# Mutating a minibinder against a Methylobacterium transporter

The target is a transporter from Methylobacterium: MKARFRRTVAALGALVLSFTGTAAHAASAAQPGQTLGLPTGAQLPIGLILLDTSSFGIRDTSPVQSESNINLPGVVWVPGVHIFGGRLHLIYIQPVVAARSAAAGGRYQSGIGVPLVAAQLAWKLSGNFNVSYLLGGYLPIDTQFLINQGSIQQRFAATYNGDGWNVTGNLLYGTYLDATNKQGAFYPDFLNLDVTATKKFGKWEIGPVAFGSTDLPTNRLNYRHQGQVAVGGLVGYNFGDFFIQAYVTRDVIERNYGGYDTRGWLRSVFFLYKQAEPGAPMGGLLARNQP

The starting minibinder is: SDLEELLKKILKAFQDYFSGLAKAYKALGKALFDILDDDDLDDDEKDEKIDEAFEEFGESMRQVIKNLKKALKDASDDEEYKKAIDFFFPFNN

Structure prediction before any mutation:
């Protein structure tokens, strides 16, 4: 009896290990499309911001579709410090993911991903043009579900914000400190681009969004380079002390990425407190008085 | 340890925060569906009720943040910790 049980468990274990290789496709540590709708090139108000970006997508993985819920809770602190003339933004984002596929026997698996810790400088140029640079790291964690090695993250963004527009391009560049995760899965360096062109109409915001992701060249023999391009639309609503955004994206190009993804996204951005400049009136969530 | 207890209470506070966000979004979605599905409302009445639904959602979301502040502030009796919470959440509950 005990020997038969041990052999049964070993057989199930071997079956599960056989499927891990088939699910090991490269994904960027920075989820493609996660900054759509955000004016990432522009200065944020001085203060503390809670940022929550959640998405649910269905990908046409063969032979059975896969699905994922990706949640990116984060905080941004803007202490009012300027370095080289740029306003400092301090950023922490903690991914929380749940996913299932036929390779996992249809069972939903959940876990935390590598957190981002970053510093960003944002400059207001002449007119309504803004640029930013982010330098950060995805910190290694002991998870068996997702990318678990550390990486360096750099982002270059430009934002036009005149006349109620948000026209933003955000280029995300990731370099892994280890080429393989703890399970031996290979992850090449990557480049993502998030593009937003939305306009405000009173409290509402609407416009198109698009993103792309690509693996960068690698010396790994027989590695199949992954890429995707997605397009979509965004609507948002501004409550003054916080705003929400919802967008939908659909892959129009898919290369070795496990199928075409269709994804819904929902974002909340809370200004816990804010000031336009040092010494300005304090505002933000539930501010009671205006001078 | 005191640190471990503090971190557990902070984790619980954020779990409740995410639960509260989900509840508020569900309520908004239901309200908007009911308004748009109501054949007894003309376009102006629908617009007015949609504005009311968004206002109610806004108040629900603000209450979620108030609850988060209270839970974070209650996570420790340390006065400097409480002052730090009040600094980053400078609003009355």
């Amino acid at each position: 009896m005990k020997a038969r049980f041990r052999r049964t468990v070993a057989a199930l274990g071997a079956l599960v290990l056989s499927f891990t290789g088939t699910a090991a496709h490269a994904a960027s540590a920075a989820q493609p499309g996660q900054t759509l709708g955000l004016p990432t090139g522009a200065q944020l108000p001085i203060g503390l911001i809670l940022l929550d970006t959640s998405s649910f997508g269905i990908r046409d993985t063969s032979p059975v579709q896969s699905e994922s819920n990706i949640n990116l809770p984060g905080v941004v602190w803007v202490p009012g410090v300027h370095i080289f003339g740029g306003r400092l933004h301090l950023i922490y984002i903690q991914p929380v993911v749940a996913a299932r596929s036929a390779a996992a026997g249809g069972r939903y698996q959940s876990g935390i991903g590598v957190p981002l810790v970053a510093a960003q400088l944002a400059w207001k140029l002449s007119g309504n043009f803004n640029v930013s640079y982010l330098l950060g790291g995805y910190l290694p964690i002991d998870t068996q579900f997702l990318i678990n090695q550390g990486s360096i993250q750099q982002r270059f963004a430009a934002t036009y914000n005149g006349d109620g527009w948000n026209v933003t391009g955000n280029l995300l560049y990731g370099t892994y400190l280890d080429a393989t995760n703890k399970q031996g899965a290979f992850y090449p360096d990557f480049l993502n681009l998030d593009v937003t062109a939305t306009k405000k109409f009173g409290k509402w915001e609407i416009g198109p969004v698009a993103f792309g992701s690509t693996d960068l060249p690698t010396n790994r023999l027989n590695y199949r380079h992954q890429g995707q391009v997605a397009v979509g639309g965004l609507v948002g609503y501004n409550f003054g002390d916080f705003f929400i955004q919802a967008y939908v994206t659909r892959d129009v190009i898919e290369r070795n990425y496990g199928g075409y993804d269709t994804r819904g996204w929902l974002r909340s951005v809370f200004f816990l407190y804010k000031q336009a400049e040092p010494g300005a009136p304090m505002g933000g969530l539930l501010a009671r008085n205006q001078p | 340890s005191d640190l471990e207890e503090l971190l557990k209470k902070i984790l619980k506070a954020f779990q409740d925060y995410f639960s509260g966000l989900a509840k508020a979004y569900k309520a908004l979605g239901k309200a908007l569906f009911d308004i748009l599905d109501d054949d007894d409302l003309d376009d102006d009445e629908k617009d007015e009720k949609i504005d009311e639904a968004f206002e109610e959602f806004g108040e629900s979301m603000r209450q979620v943040i108030k609850n988060l502040k209270k839970a974070l502030k209650d996570a420790s009796d340390d006065e400097e910790y409480k002052k730090a919470i009040d600094f980053f959440f400078p609003f009355n509950n």

All structures and binding effects described here are predicted by computation, and none is measured experimentally.

## The C-terminal loop and helix 2

Step 1 mutates binder phenylalanine 91, a loop residue resting on target Leu285, to aspartate. Predicted affinity increases, and the variant becomes the parent, the design on which further mutations are made. Asp91 finds no stable partner, while binder Phe87 gains contact with target Tyr273. The contacts do not clearly explain the gain.

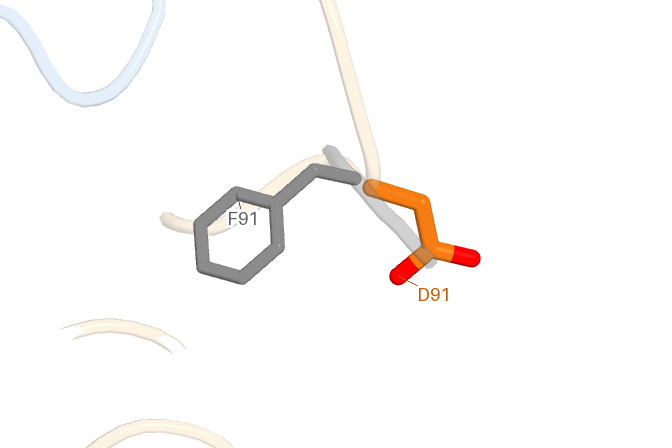
Phenylalanine 91 (gray, overlaid on the new pose) to aspartate (orange), with no target residue (otherwise blue) near enough to draw. Only one of the repeated predictions is pictured each time, with dashes for its possible hydrogen bonds; the text counts only contacts that most of the models share.

Step 2 changes proline 90, which lies against target Tyr273, to serine, and asparagine 92, which has no stable partner, to phenylalanine. The pair ranks higher and is kept. Phe92 meets target Asp241 and Leu272, and binder Asp91 now hydrogen bonds to the backbone of target Leu272 and Lys274. Removing proline may let the loop follow the target strand while the new ring anchors it.

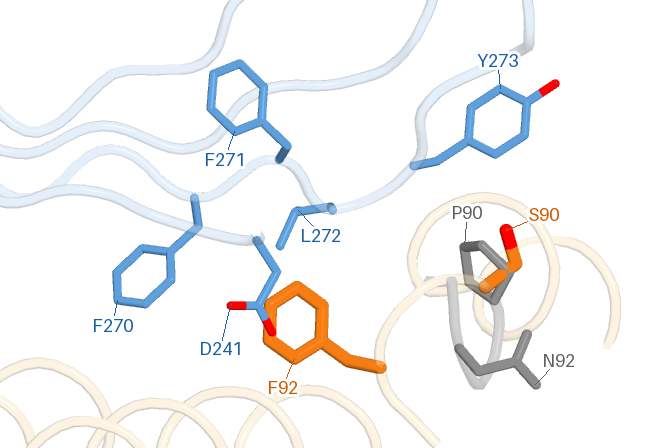
Proline 90 to serine and asparagine 92 to phenylalanine, overlaid near target Asp241, Leu272 and Tyr273.

Step 3 mutates phenylalanine 54 in helix 2 to alanine and phenylalanine 92 to aspartate. The first ring contacts target Trp204, Tyr237 and Phe239, and the second target Asp241 and Leu272. Predicted affinity decreases sharply, so the parent stays. Ala54 only grazes target Phe239, Asp92 disengages, and the binder shifts, losing hydrogen bonds. Removing two hydrophobic anchors is the likely cause.

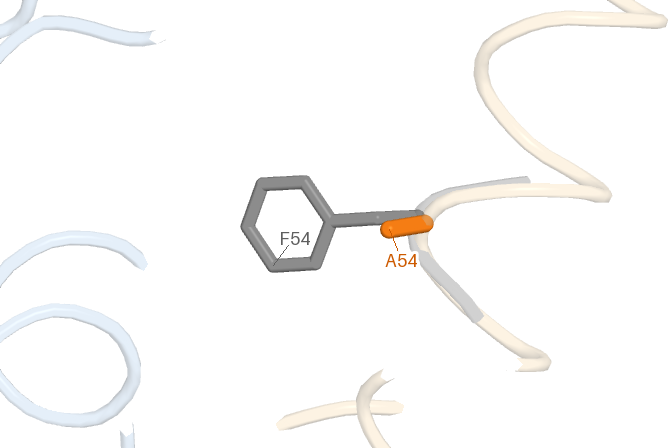
Phenylalanine 54 to alanine, overlaid on the new pose, with no target residue near enough to draw.

Step 4 changes phenylalanine 54, on that same aromatic patch, to methionine, and aspartate 91, bonded to target Leu272 and Lys274, to asparagine. The variant comes out ahead in the prediction and becomes the parent. Met54 keeps all three aromatic partners. Asn91 retains the backbone bond to target Leu272 and exchanges Lys274 for the Phe271 backbone. An amide, able to donate hydrogen bonds, may suit this strand, though either mutation could be responsible.

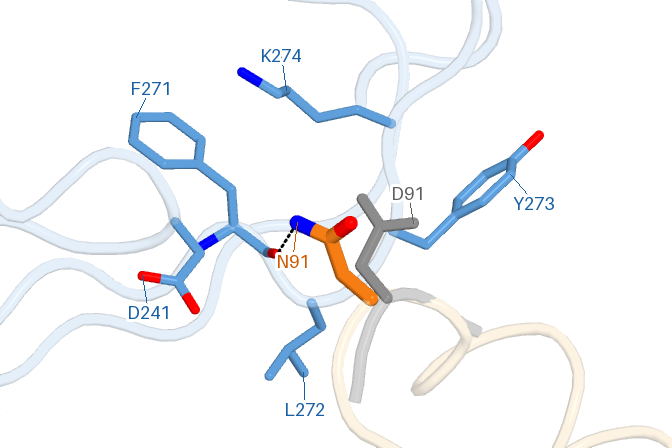
Aspartate 91 to asparagine, beside target Phe271, Leu272, Tyr273 and Lys274.

## The three helices and the loop

Step 5 mutates phenylalanine 18 in helix 1, which touches target Pro73, to tyrosine, and aspartate 42, a loop residue without stable contacts, to serine. Predicted affinity is essentially unchanged, and neither is kept. Tyr18 lies against target Asp52 instead, perhaps an even trade, and Ser42 remains unengaged.

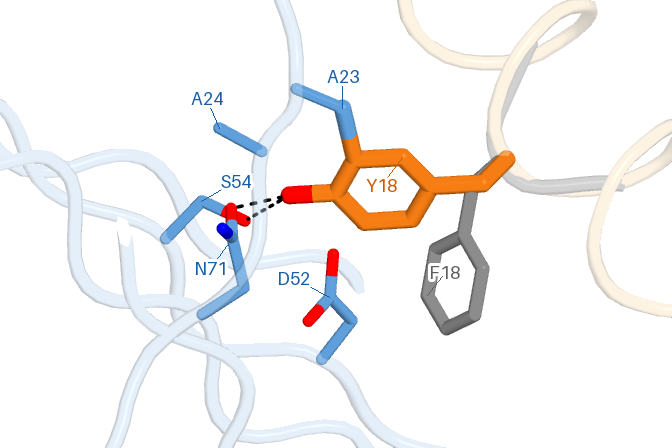
Phenylalanine 18 to tyrosine, overlaid near target Asp52, Ser54 and Asn71.

Step 6 changes phenylalanine 88 in helix 3, which contacts target Leu48, and phenylalanine 92, on target Asp241 and Leu272, both to glutamine. The variant is inferior by the score and is dropped. Both glutamines keep their leucine partners, and new hydrogen bonds reach the backbone of target Tyr273 and Phe271. These apparently do not repay the loss of aromatic surface.

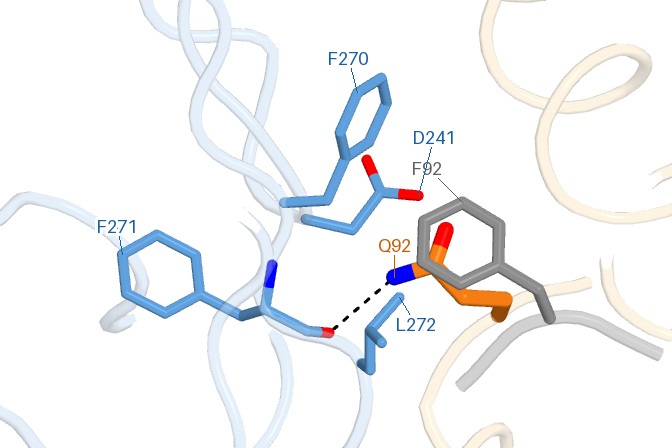
Phenylalanine 92 to glutamine, with target Asp241, Phe270, Phe271 and Leu272.

Step 7 mutates phenylalanine 87 in helix 3, which leans on target Tyr273, to tyrosine. It ranks level with the parent, which is retained. Tyr87 preserves the contact and adds a hydrogen bond to the same residue, possibly worth no more than the bonds to water it replaces.

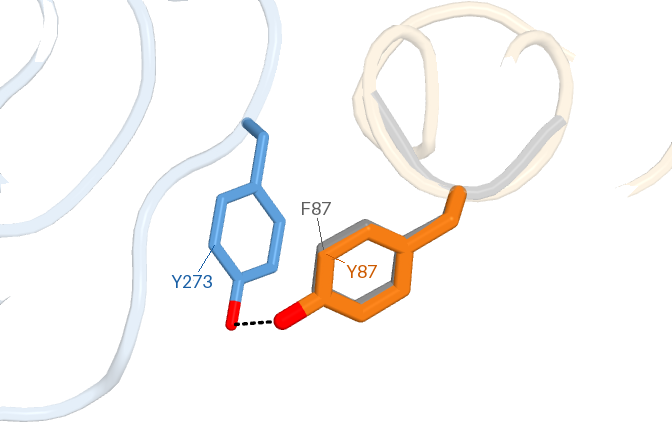
Phenylalanine 87 to tyrosine, overlaid beside target Tyr273.

Step 8 changes lysine 23 in helix 1, which has no stable partner, to tyrosine, and methionine 61 in helix 2, against target Phe242 and Phe270, to tryptophan. The pair is expected to reduce affinity greatly and is discarded. Tyr23 stays unengaged. Trp61 additionally reaches target Phe243, Ile244 and Ser268, but binder Leu21 leaves target Phe270 and binder Ser90 loses its backbone bond. The bulky indole may displace its neighbors.

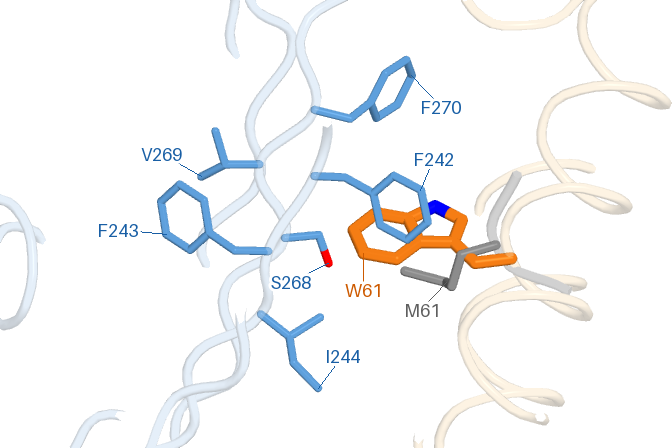
Methionine 61 to tryptophan, among target Phe242, Ile244, Ser268 and Phe270.

Step 9 mutates phenylalanine 89 in helix 3 to tyrosine and serine 90 to glutamine. The ring rests on target Leu272, and the serine pairs with that residue's backbone. The variant ranks far lower and is dropped. Neither new residue holds a contact, the binder shifts, and its Asn91 loses both hydrogen bonds. This segment probably needs a close fit to pair with the strand.

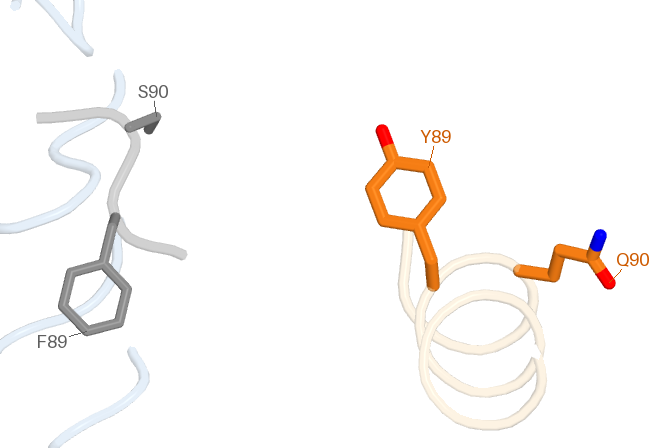
Phenylalanine 89 to tyrosine and serine 90 to glutamine, overlaid on the new pose, with no target residue near enough to draw.

Step 10 changes methionine 54, on the target's aromatic patch, to alanine, and phenylalanine 92, on target Asp241 and Leu272, to aspartate. It comes out far behind in the prediction, and the parent stands. As in step 3, Ala54 only brushes target Phe239 and Asp92 has no partner. Alanine is probably too short, and target Asp241 may repel the aspartate.

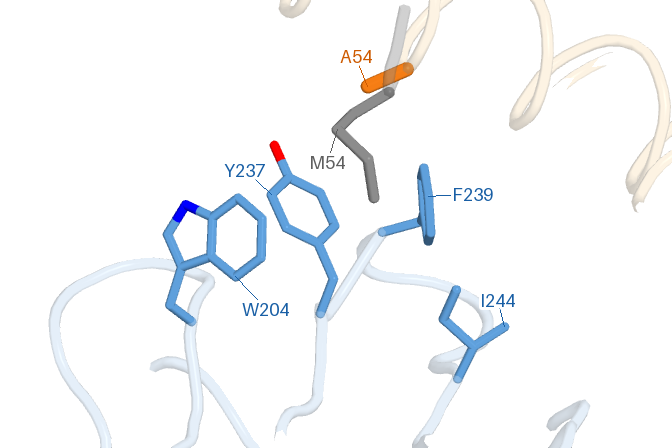
Methionine 54 to alanine, facing target Trp204, Tyr237, Phe239 and Ile244.

Step 11 mutates phenylalanine 18, on target Pro73, to glutamate, and phenylalanine 92, on target Asp241 and Leu272, to asparagine. Predicted affinity decreases, and neither is kept. Glu18 sits near the negative charge of target Asp52, while Asn92 only skims target Phe271 and Leu272. Repulsion and lost packing may both contribute.

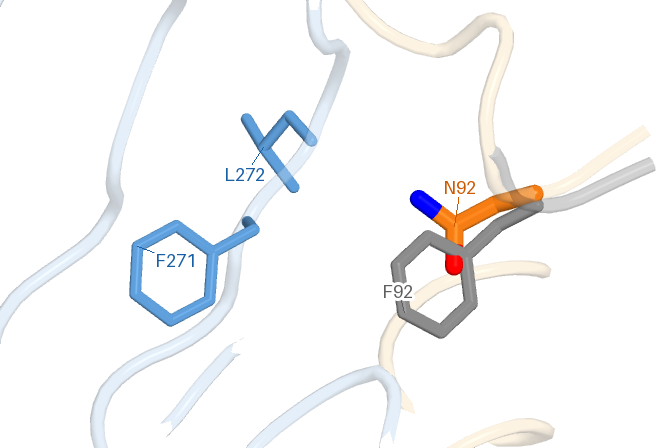
Phenylalanine 92 to asparagine, overlaid near target Phe271 and Leu272.

## Helices 1 and 2 against the target strands

Step 12 changes tyrosine 17 in helix 1, which contacts target Leu50 and Phe270, to methionine. The variant is comparable by the score and is not adopted. Met17 keeps only target Leu50, suggesting that a ring is dispensable here.

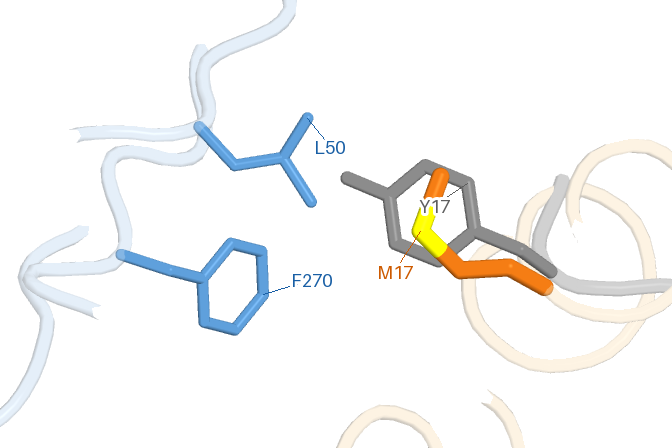
Tyrosine 17 to methionine, with target Leu50 and Phe270.

Step 13 mutates the unengaged lysine 23 to tryptophan and phenylalanine 57 in helix 2, against target Phe239 and Ile244, to proline. It ranks lower and is set aside. Neither new residue holds a contact, and binder Tyr25 and Met61 lose some packing. Proline removes a large hydrophobic side chain and may also distort the helix.

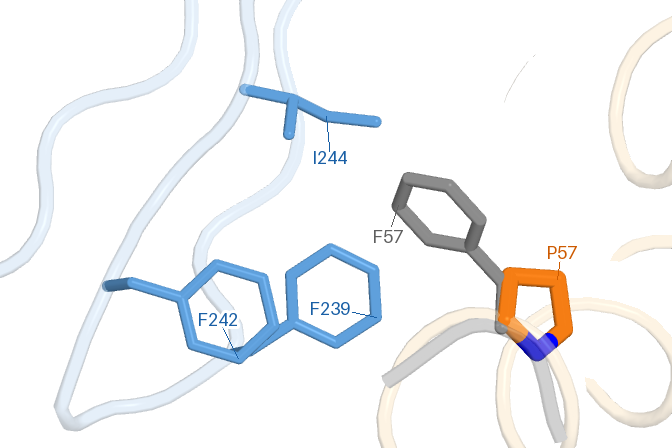
Phenylalanine 57 to proline, near target Phe239, Phe242 and Ile244.

Step 14 changes methionine 54, on the aromatic patch, to glutamine, and arginine 62 in helix 2 to tyrosine. The arginine forms a salt bridge with target Asp241, bonds to the target's Phe239 backbone and touches its Phe242. The variant is far inferior by the score and is discarded. No reliable binding arrangement emerges, so new contacts cannot be assigned. Lost charge pairing and a polar group on the patch are both plausible causes.

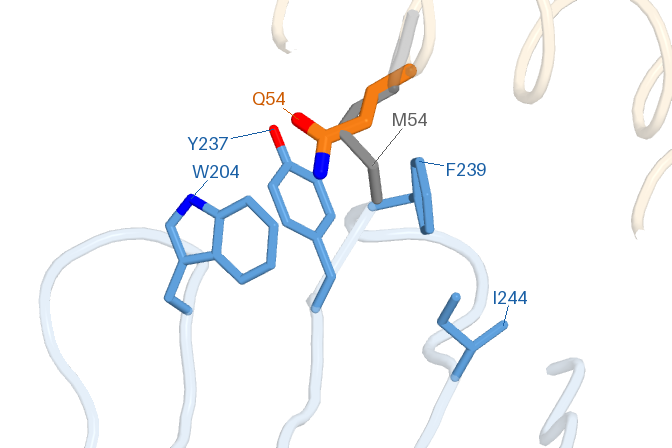
Methionine 54 to glutamine, laid onto the parent's pose near target Trp204, Tyr237 and Phe239.

Step 15 mutates isoleucine 65 and leucine 68 in helix 2 to phenylalanine. The former contacts target Phe270, and the latter grazes target Leu50. Predicted affinity decreases steeply, and the parent stays. Phe65 reaches target Leu50, Phe270 and Leu272, while Phe68 remains marginal. Crowding is possible, but the contacts do not explain the loss.

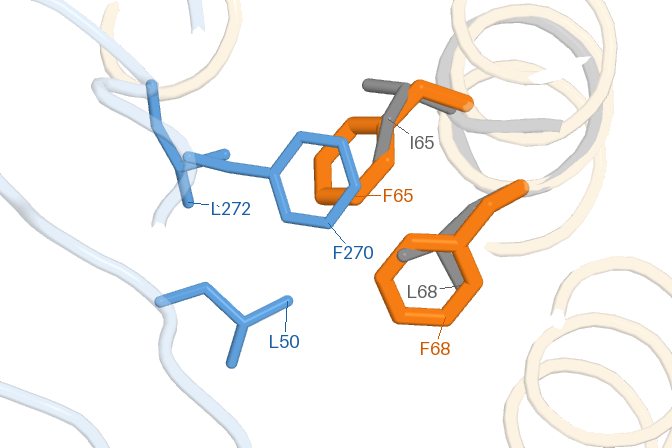
Isoleucine 65 and leucine 68 to phenylalanine, overlaid near target Leu50, Phe270 and Leu272.

Step 16 changes tyrosine 25 to valine and leucine 28 to tyrosine, both in helix 1. Tyr25 rests on target Ile244 and Leu266 and hydrogen bonds to target Ser268 and the Arg267 backbone, while Leu28 brushes target Ile244. The pair is expected to reduce affinity and is dropped. Val25 keeps only target Leu266, and Tyr28 finds no partner. The loss probably reflects valine's short reach and missing hydroxyl.

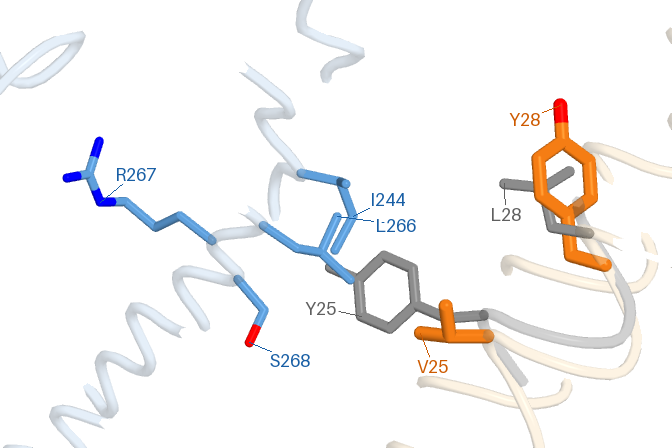
Tyrosine 25 to valine and leucine 28 to tyrosine, with target Ile244, Leu266, Arg267 and Ser268.

## Helix 3 and the adjoining loop

Step 17 mutates phenylalanine 88, on target Leu48, to leucine, and phenylalanine 92, on target Asp241 and Leu272, to tyrosine. The prediction is about even, and the parent is retained. Both keep their partners, and Tyr92 adds hydrogen bonds to target Asp241. Together with step 6, this suggests that nonpolar surface matters more here than extra hydrogen bonds.

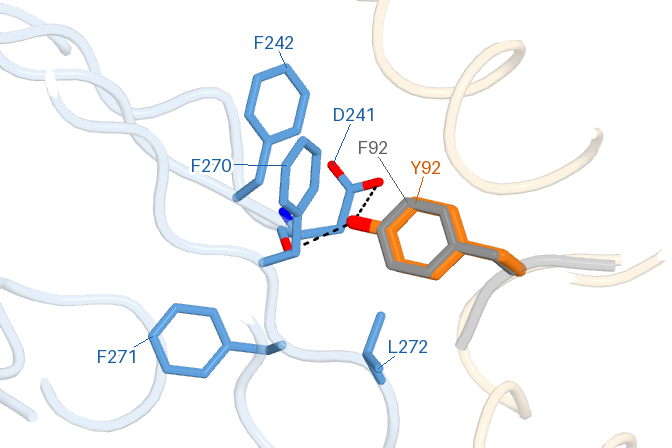
Phenylalanine 92 to tyrosine, near target Asp241, Phe242 and Leu272.

## The whole interface

The best design is the one from step 4: SDLEELLKKILKAFQDYFSGLAKAYKALGKALFDILDDDDLDDDEKDEKIDEAMEEFGESMRQVIKNLKKALKDASDDEEYKKAIDFFFSNFN

It ranks far higher than the start and differs by phenylalanine 54 to methionine, proline 90 to serine, phenylalanine 91 to asparagine and asparagine 92 to phenylalanine.

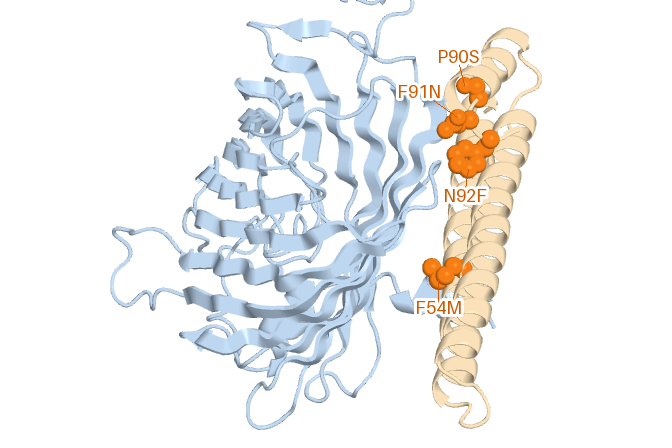
The final complex, with the target pale blue, the binder pale orange and side chains that differ from the start as orange spheres.

The predictions favor a binder that lays a hydrophobic helical face on the target's strands and pairs its C-terminal loop with the backbone around target Leu272. Most mutations come in pairs, so individual preferences are inferred. Binder helix 2 favors methionine or phenylalanine at 54, phenylalanine at 57, moderate hydrophobic bulk at 61 and 65, and arginine at 62 opposite target Asp241. In helix 1, Tyr25 supplies both packing and hydrogen bonds, while 17 tolerates methionine. The binder's C-terminal segment favors a ring at 87, phenylalanine or leucine at 88, phenylalanine at 89, small polar residues at 90 and 91, and an aromatic residue at 92.

The predictions disfavor replacing hydrophobic anchors with small, amide or charged side chains, enlarging the central residues of helix 2, putting proline in that helix, and placing acidic groups beside target Asp52 or Asp241.